Designing a minibinder against a bacterial DUF4326 domain

The chemical problem at this site is to cover a patch where oily and polar groups sit side by side. The target, a bacterial DUF4326 domain-containing protein, presents proline, valine, leucine and isoleucine on a short helical stretch, with a phenylalanine on a nearby loop and asparagine, threonine and histidine around them. A binder has to bury the hydrocarbon without stranding polar groups that would otherwise bond to water.

Target sequence: MTPQRIQRKRTKGWRMPPNTVSVTRPGKWGNPFTGVAAAANFKTWLAGNPVLNIHAGRPPSAEAIRAELAGKNLACWCKVGEPCHGDVLLEVANS

Starting binder, 91 residues: SALKTLTANMFDMVEDHMLSKIRAGARPSQEKMRALHNRIVDAFSQALPPSLGRKHRELMNREFRRYGGRVSMRQLLAMNRKVKRKILALM

Co-folded model of the target and the binder:
């Protein structure tokens, strides 16, 4: 089973699928950046940019991302097809 | 250009940080303000090509001296905005 990015829903009756981790704020894996560039800033931050660390702090290591998220679906509020920090985490976790 | 876009985003993130501190009512000591100024300059020097990093340092330090080496968060925000315009104009 290939891990997928999954859109969380607010509708009554929606349930988190098995083997799925929420990557929404305010959780550990939430995106500290907002706005139209949020996913791109998240990617730059994970790759290492000390200016972004001023606002967001030190990013998690690739090792930490793999240890917790490898092989798991990642759920976020972003619509399917929209740029999302969950896509960045998915790529890092399973590479 | 991708570098120009990244550079603008870096300035914007520093601005957002300062605005969040202002909204929270933070009034840091002058020691902490000097440390923040130096941290910004050092971070940009690491993130930018060397010549742009040197120019950013020069411009930020010049502004800091114009304020007499003592700045409020709002003054540091104004410095960041001014230096953003100058750096992006060189790109």
């Amino acid at each position: 089973m290939t891990p997928q990015r999954i859109q969380r829903k607010r509708t009554k009756g929606w349930r988190m699928p098995p083997n799925t981790v929420s990557v929404t704020r305010p959780g550990k894996w939430g995106n500290p950046f907002t706005g139209v560039a949020a996913a791109a800033n998240f990617k730059t931050w994970l790759a290492g940019n000390p200016v972004l660390n001023i606002h967001a702090g030190r990013p998690p290591s690739a090792e930490a991302i793999r240890a917790e998220l490898a092989g798991k679906n990642l759920a976020c509020w972003c619509k399917v097809g929209e740029p999302c920090h969950g896509d960045v985490l998915l790529e890092v976790a399973n590479s | 250009s991708a570098l120009k876009t990244l550079t603008a985003n870096m300035f914007d993130m520093v601005e957002d940080h300062m605005l969040s501190k202002i909204r929270a009512g933070a009034r840091p000591s002058q020691e902490k303000m000097r440390a923040l100024h130096n941290r910004i300059v050092d971070a940009f020097s690491q993130a930018l090509p060397p010549s742009l990093g040197r120019k950013h340092r020069e411009l930020m330090n010049r502004e800091f001296r114009r304020y007499g080496g003592r700045v409020s968060m709002r003054q540091l925000l104004a410095m960041n905005r001014k230096v953003k315009r100058k750096i992006l104009a060189l790109m």

The starting binder meets the site with two helices. On helix 1, Met10 lies against target Asn49 and Val51, Met13 against Phe33 and Leu52, and His17 against Ile54 and His55. On helix 2, Arg39 meets target Ile54, while Ala43, Phe44, Gln46 and Ala47 gather around target Pro50 and Val51.

All structures and binding changes here come from a computational model's assessment of each interface, and none is measured. Each variant is built on the current lead, the best design so far, and is compared with it. Changed residues always belong to the binder.

Variant 1. Met10 to Gln and Phe44 to Met alter the two residues that flank target Val51, with Met10 also reaching Asn49. If the binder takes on this pair, its engagement with the target will likely be impaired, so neither is kept. Met44 still rests on Val51, but Gln10 only grazes its two target neighbors. A polar amide is plausibly a poor replacement for methionine beside a valine, though this pair alone cannot assign the blame.

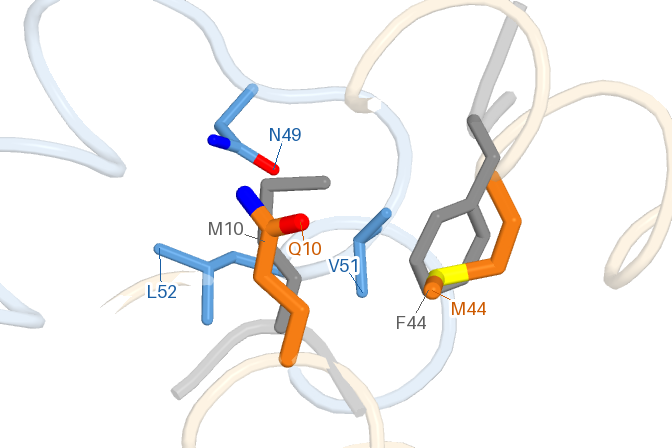
Met10 to Gln and Phe44 to Met near target Asn49, Val51 and Leu52, with old side chains in gray, new ones in orange and target residues in blue. Only one of the repeated predictions is pictured each time, with dashes for its possible hydrogen bonds; the text counts only contacts that most of the models share.

Variant 2. Asp16 to Asn removes a helix 1 charge that has no regular target partner, and Gln46 to Leu replaces a helix 2 residue lying against target Pro50. What the pair produces in the model is essentially unaltered binding, and the lead stands. Asn16 stays out of contact and Leu46 takes over the proline contact. The carbon portion of glutamine may already supply what the proline ring needs.

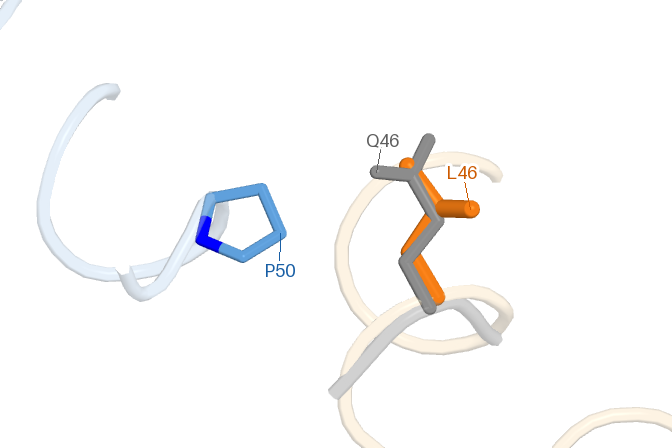
Gln46 to Leu beside target Pro50.

Variant 3. Asn9 to Thr affects a helix 1 residue that just brushes target Asn41. Ala43 to Trp enlarges a helix 2 residue nestled against target Pro50 and Val51. The predicted outcome is a large loss, and both changes are dropped. The model can no longer place the binder reliably, so there are no new contacts to read. An indole ring probably cannot fit where a methyl group sits so close to the target, although Thr9 may contribute.

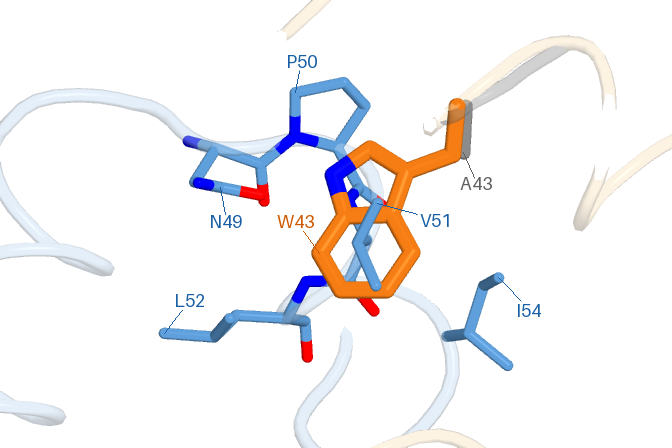
Ala43 to Trp, laid onto the earlier design's pose, with target Asn49, Pro50, Val51, Leu52 and Ile54.

Variant 4. Leu36 to Ile and Phe44 to Ile both fall on helix 2, where Leu36 skims target Ile54 and Phe44 presses on Val51. Carrying them, the binder is probably far weaker than the current lead, which stays. No dependable binding arrangement emerges. Both changes preserve hydrophobicity, which points to shape: isoleucine branches next to the backbone and may not fill the space that leucine or phenylalanine does.

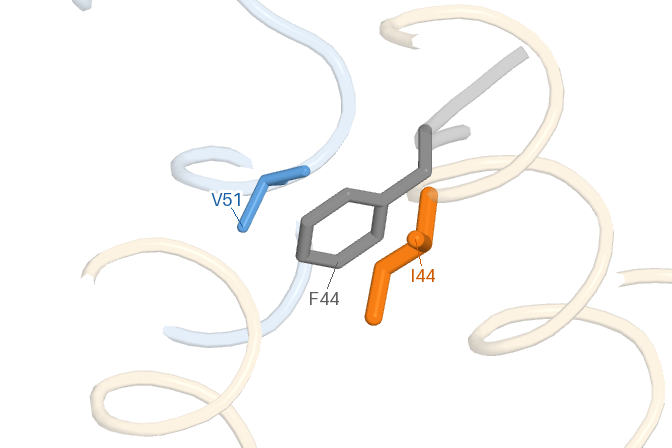
Phe44 to Ile beside target Val51.

Variant 5. Met13 to Ala shortens the helix 1 side chain that contacts target Phe33 and Leu52, while Ser45 to Gly trims a helix 2 residue with no consistent target contact. With these changes, engagement is likely to be enhanced, and this variant becomes the current lead. Ala13 keeps Phe33 but gives up Leu52, and Gly45 stays off the target. Lost contact does not itself explain a gain. One possibility is that methionine crowds this spot and a smaller residue lets the helix settle, but an indirect effect of Gly45 cannot be excluded.

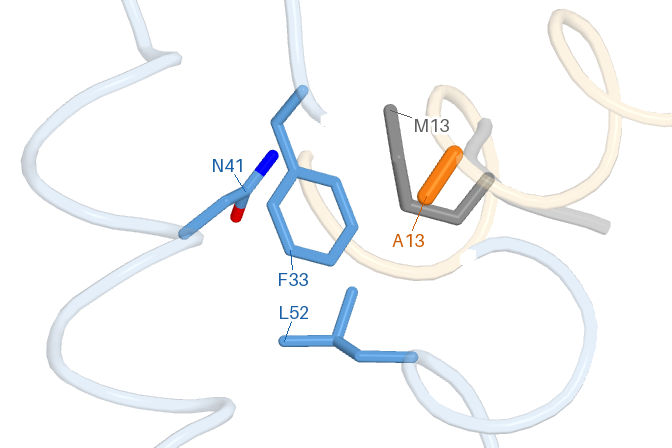
Met13 to Ala with target Phe33, Asn41 and Leu52.

Variant 6. Met10 to Trp and His17 to Ile both alter helix 1. In the current lead, Met10 touches target Val51, and His17 touches Ile54 and His55. The two together produce much weaker predicted binding and are discarded. Trp10 spreads across Asn49, Val51 and Leu52, while Ile17 retains His55 but loses Ile54. The bulky ring may push the helix out of position, or isoleucine may be a poor substitute for a flat ring able to hydrogen bond.

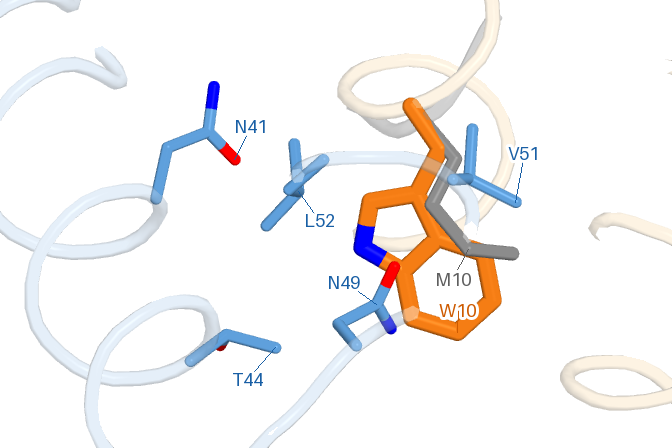
Met10 to Trp with target Asn41, Thr44, Asn49, Val51 and Leu52.

Variant 7. Ala13 to Leu enlarges the residue facing target Phe33, and Arg39 to Met removes the charge from the residue lying along target Ile54. The computed result for engagement is a loss, so the lead is unchanged. Leu13 reaches both Phe33 and Leu52, Met39 holds on to Ile54, and binder Asn9 gains a hydrogen bond to target Asn41. These contacts look favorable and do not account for the decline. Leucine may restore the crowding suspected with methionine, or arginine may offer something beyond its hydrocarbon stem.

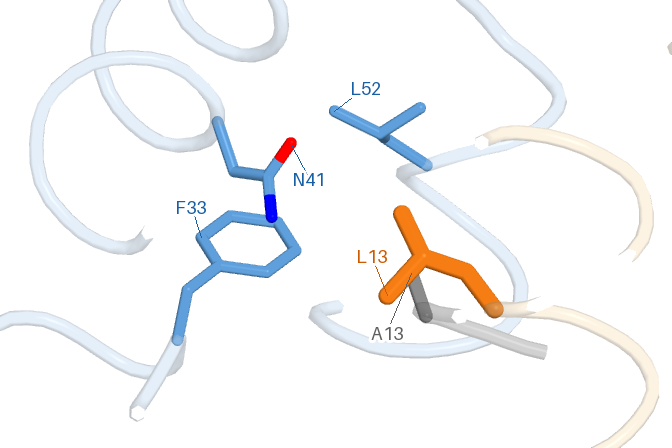
Ala13 to Leu with target Phe33, Asn41 and Leu52.

Variant 8. His37 to Phe on helix 2 and the binder's own Pro50 to Arg on helix 3 replace residues with no persistent target contact. With both in place, the binder probably binds no differently from the current lead, and they are not adopted. Neither new residue engages the target, which likely explains why such different chemistry is tolerated.

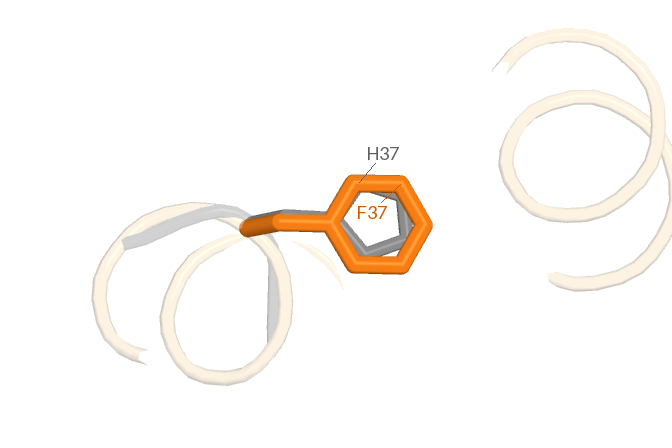
His37 to Phe, with no target residue close enough to be drawn.

Variant 9. Ala13 to Phe and Gln46 to Phe put aromatic rings at the positions touching target Phe33 and Pro50, respectively. If the binder takes these on, its engagement is expected to be severely impaired, and they are set aside. Phe13 contacts target Phe33, Asn41, Leu52 and His55, Phe46 stays on Pro50, and binder Asn9 hydrogen bonds to target Asn41. However, binder His17 loses its contact with target His55. The ring at position 13 may gain its reach by displacing a neighbor, though Phe46 could share responsibility.

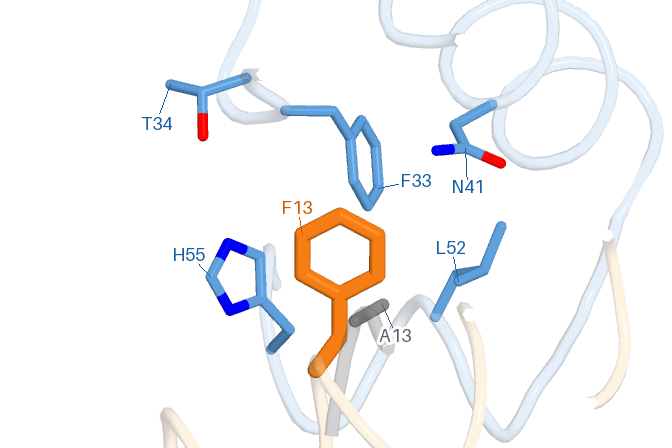
Ala13 to Phe with target Phe33, Thr34, Asn41, Leu52 and His55.

Variant 10. Met10 to Leu and Phe44 to Met replace the residues on either side of target Val51. What they yield is about the same predicted binding, so the current lead remains. Leu10 touches Val51 and Leu52, and Met44 maintains the Val51 contact. Because Met44 is tolerated here, Gln10 becomes the likelier cause of the loss in variant 1, although the two were built on different leads. Position 10 seems to suit a medium-sized nonpolar side chain.

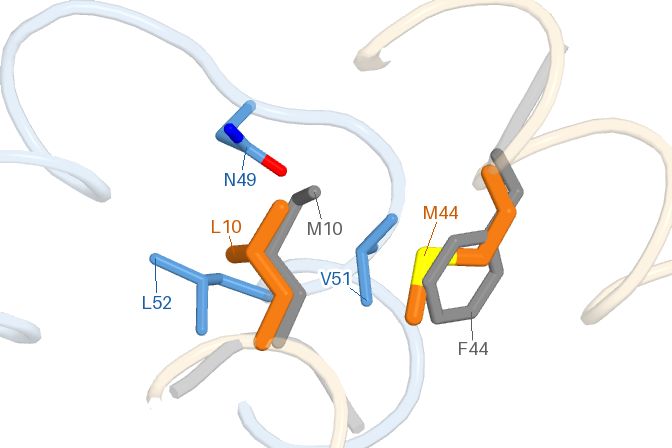
Met10 to Leu and Phe44 to Met with target Asn49, Val51 and Leu52.

Variant 11. Asp16 to Lys reverses the charge of a residue that now lightly touches target Thr34 and His55, and Arg39 to Met again alters the partner of target Ile54. The modelled outcome is a steep loss, and neither change is retained. Lys16 hydrogen bonds to Thr34, and binder Asn9 both packs against and hydrogen bonds to target Asn41, but Met39 scarcely reaches Ile54. The new polar contacts may come with a shift that loosens the hydrophobic packing. Met39 is shared with variant 7, which makes it a suspect without isolating it.

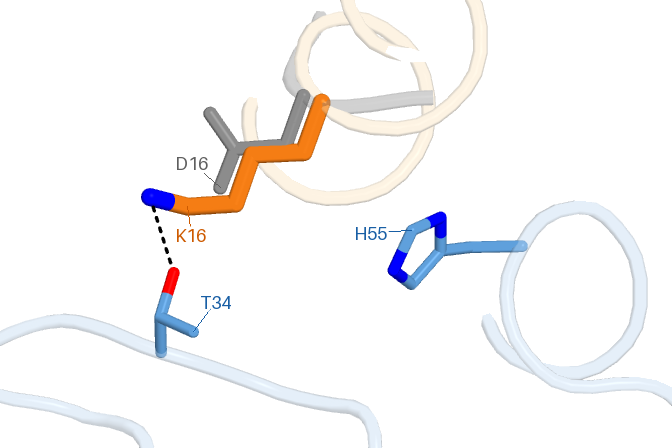
Asp16 to Lys with target Thr34 and His55.

Variant 12. Ala13 to Asn places an amide opposite target Phe33, and His17 to Val shortens the residue spanning target Ile54 and His55. Carrying this pair, the binder is predicted to be much weaker than the current lead, and the pair is rejected. Its position on the target becomes uncertain. Asparagine may be costly to bury beside a phenyl ring, and valine probably lacks the reach of histidine.

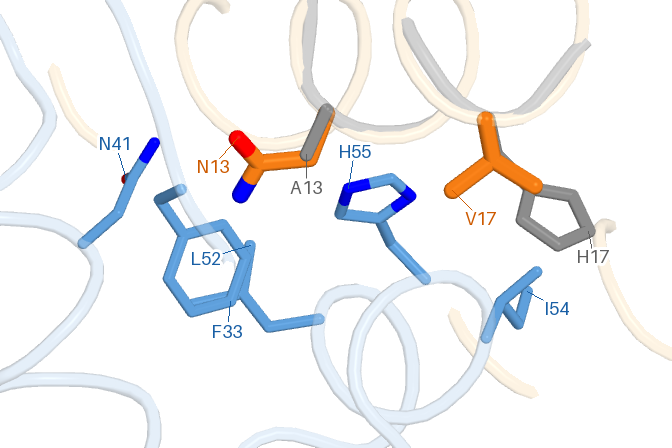
Ala13 to Asn and His17 to Val, laid onto the earlier design's pose, with target Phe33, Asn41, Leu52, Ile54 and His55.

Variant 13. Arg39 to Leu and Ala43 to Tyr alter helix 2 where it meets target Ile54 and the Pro50 and Val51 pair, respectively. Engagement will likely be greatly impaired with these substitutions, so the lead holds. The model finds no convincing way to dock the binder. As in variant 3, a large ring at position 43 accompanies this result, which suggests there is little room there, although the arginine is lost too.

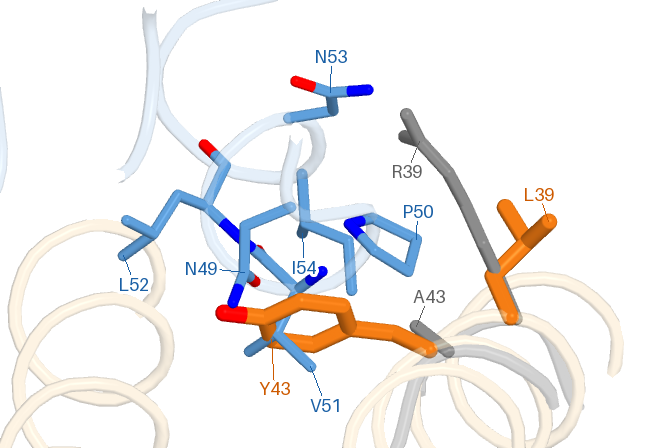
Ala43 to Tyr and Arg39 to Leu, laid onto the earlier design's pose, with target Asn49, Pro50, Val51, Leu52, Asn53 and Ile54.

Variant 14. Met10 to Arg brings a positive charge to the position against target Val51, and Arg39 to Glu brings a negative one to the position against Ile54. The pair gives far weaker computed binding and is not carried forward. Again, no trustworthy complex is predicted. Arg10 would probably have to shed water beside a nonpolar surface, and glutamate has less hydrocarbon than arginine to lay along Ile54. Either could be enough.

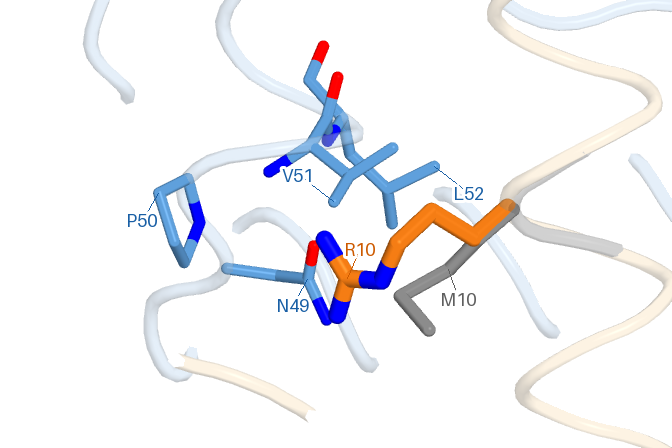
Met10 to Arg, laid onto the earlier design's pose, with target Asn49, Pro50, Val51 and Leu52.

Variant 15. Ala13 to Val modestly enlarges the residue touching target Phe33, and Ser72 to Thr alters a loop residue with no lasting target contact. The predicted outcome for engagement is an improvement, making this the current lead. Val13 contacts Phe33, Leu52 and His55, while Thr72 remains off the interface. Valine is the likelier contributor, though it is not tested alone. Its compact fork seems to fill the space without the length of methionine, leucine or phenylalanine.

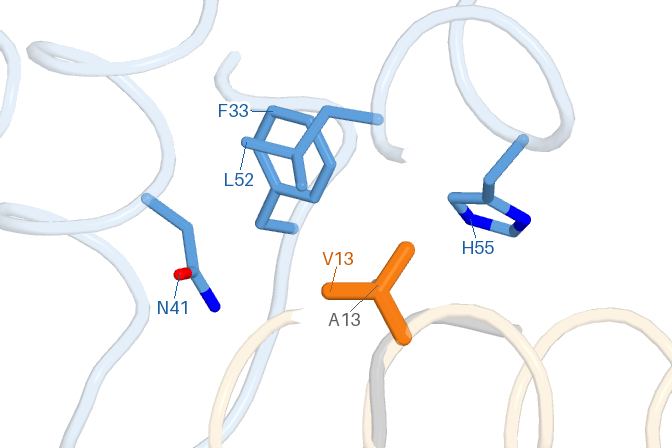
Ala13 to Val with target Phe33, Asn41, Leu52 and His55.

Variant 16. Val13 to Phe replaces the residue set among target Phe33, Leu52 and His55. Ala47 to Ile enlarges one that only skirts target Asn49, Pro50 and Val51. So altered, the binder is probably far weaker than the current lead, and both changes are dropped. Phe13 keeps Phe33 and Leu52 but loses His55, and Ile47 presses on Pro50 and Val51. This second decline with Phe13 supports a size limit at that position, though Ile47 may also hold helix 2 away from the target.

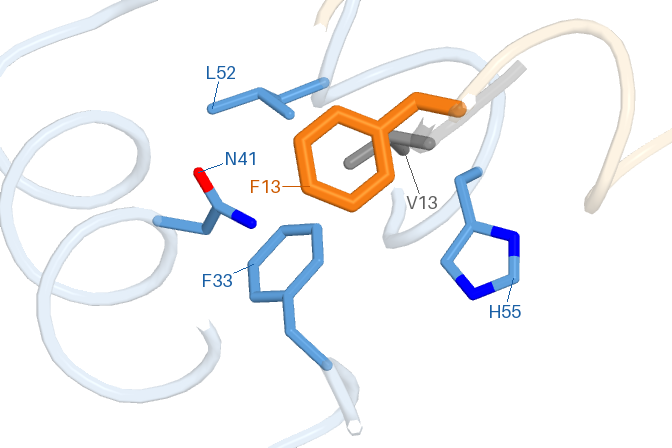
Val13 to Phe with target Phe33, Asn41, Leu52 and His55.

The best design overall is variant 15. It differs from the start by Met13 to Val, Ser45 to Gly and Ser72 to Thr, and is predicted to bind far better, with a confidently modelled interface.

Final binder: SALKTLTANMFDVVEDHMLSKIRAGARPSQEKMRALHNRIVDAFGQALPPSLGRKHRELMNREFRRYGGRVTMRQLLAMNRKVKRKILALM

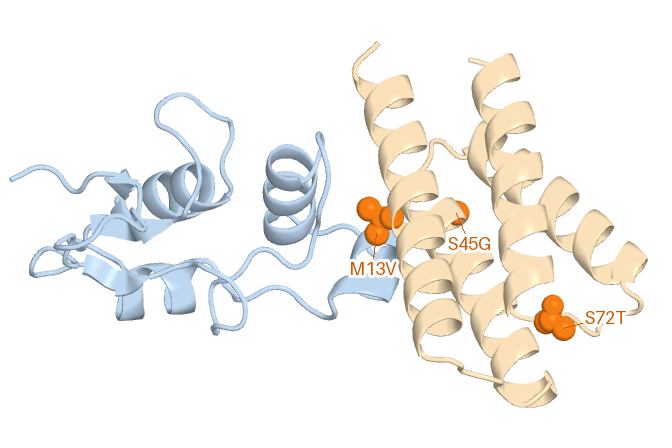
The whole final complex, with the target in pale blue, the binder in pale orange and the side chains that differ from the start as orange spheres.

The predictions favor a binder that fits closely around target Phe33, Pro50, Val51, Leu52, Ile54 and His55. On helix 1, they favor a small nonpolar side chain at position 13, with valine the best tried, and methionine or leucine at position 10 against Val51. Histidine is favored at position 17, where in the final design it packs against Ile54 and His55 and hydrogen bonds to His55.

On helix 2, the favored arrangement has Arg39 and Ile40 against target Ile54, and every variant that replaces the arginine loses predicted binding. Alanine is favored at position 43, close to Pro50 and Val51. Position 44 accepts phenylalanine or methionine against Val51, and position 46 accepts glutamine or leucine against Pro50.

Since the changes come in pairs, the cautions are inferences. The predictions argue against large rings at positions 10, 13 and 43, polar or charged side chains at 10 and 13, and residues that branch next to the backbone at 17 and 44. Extra contacts and hydrogen bonds often appear in variants with weaker predicted binding, so matching side chain size to the available space is the better guide.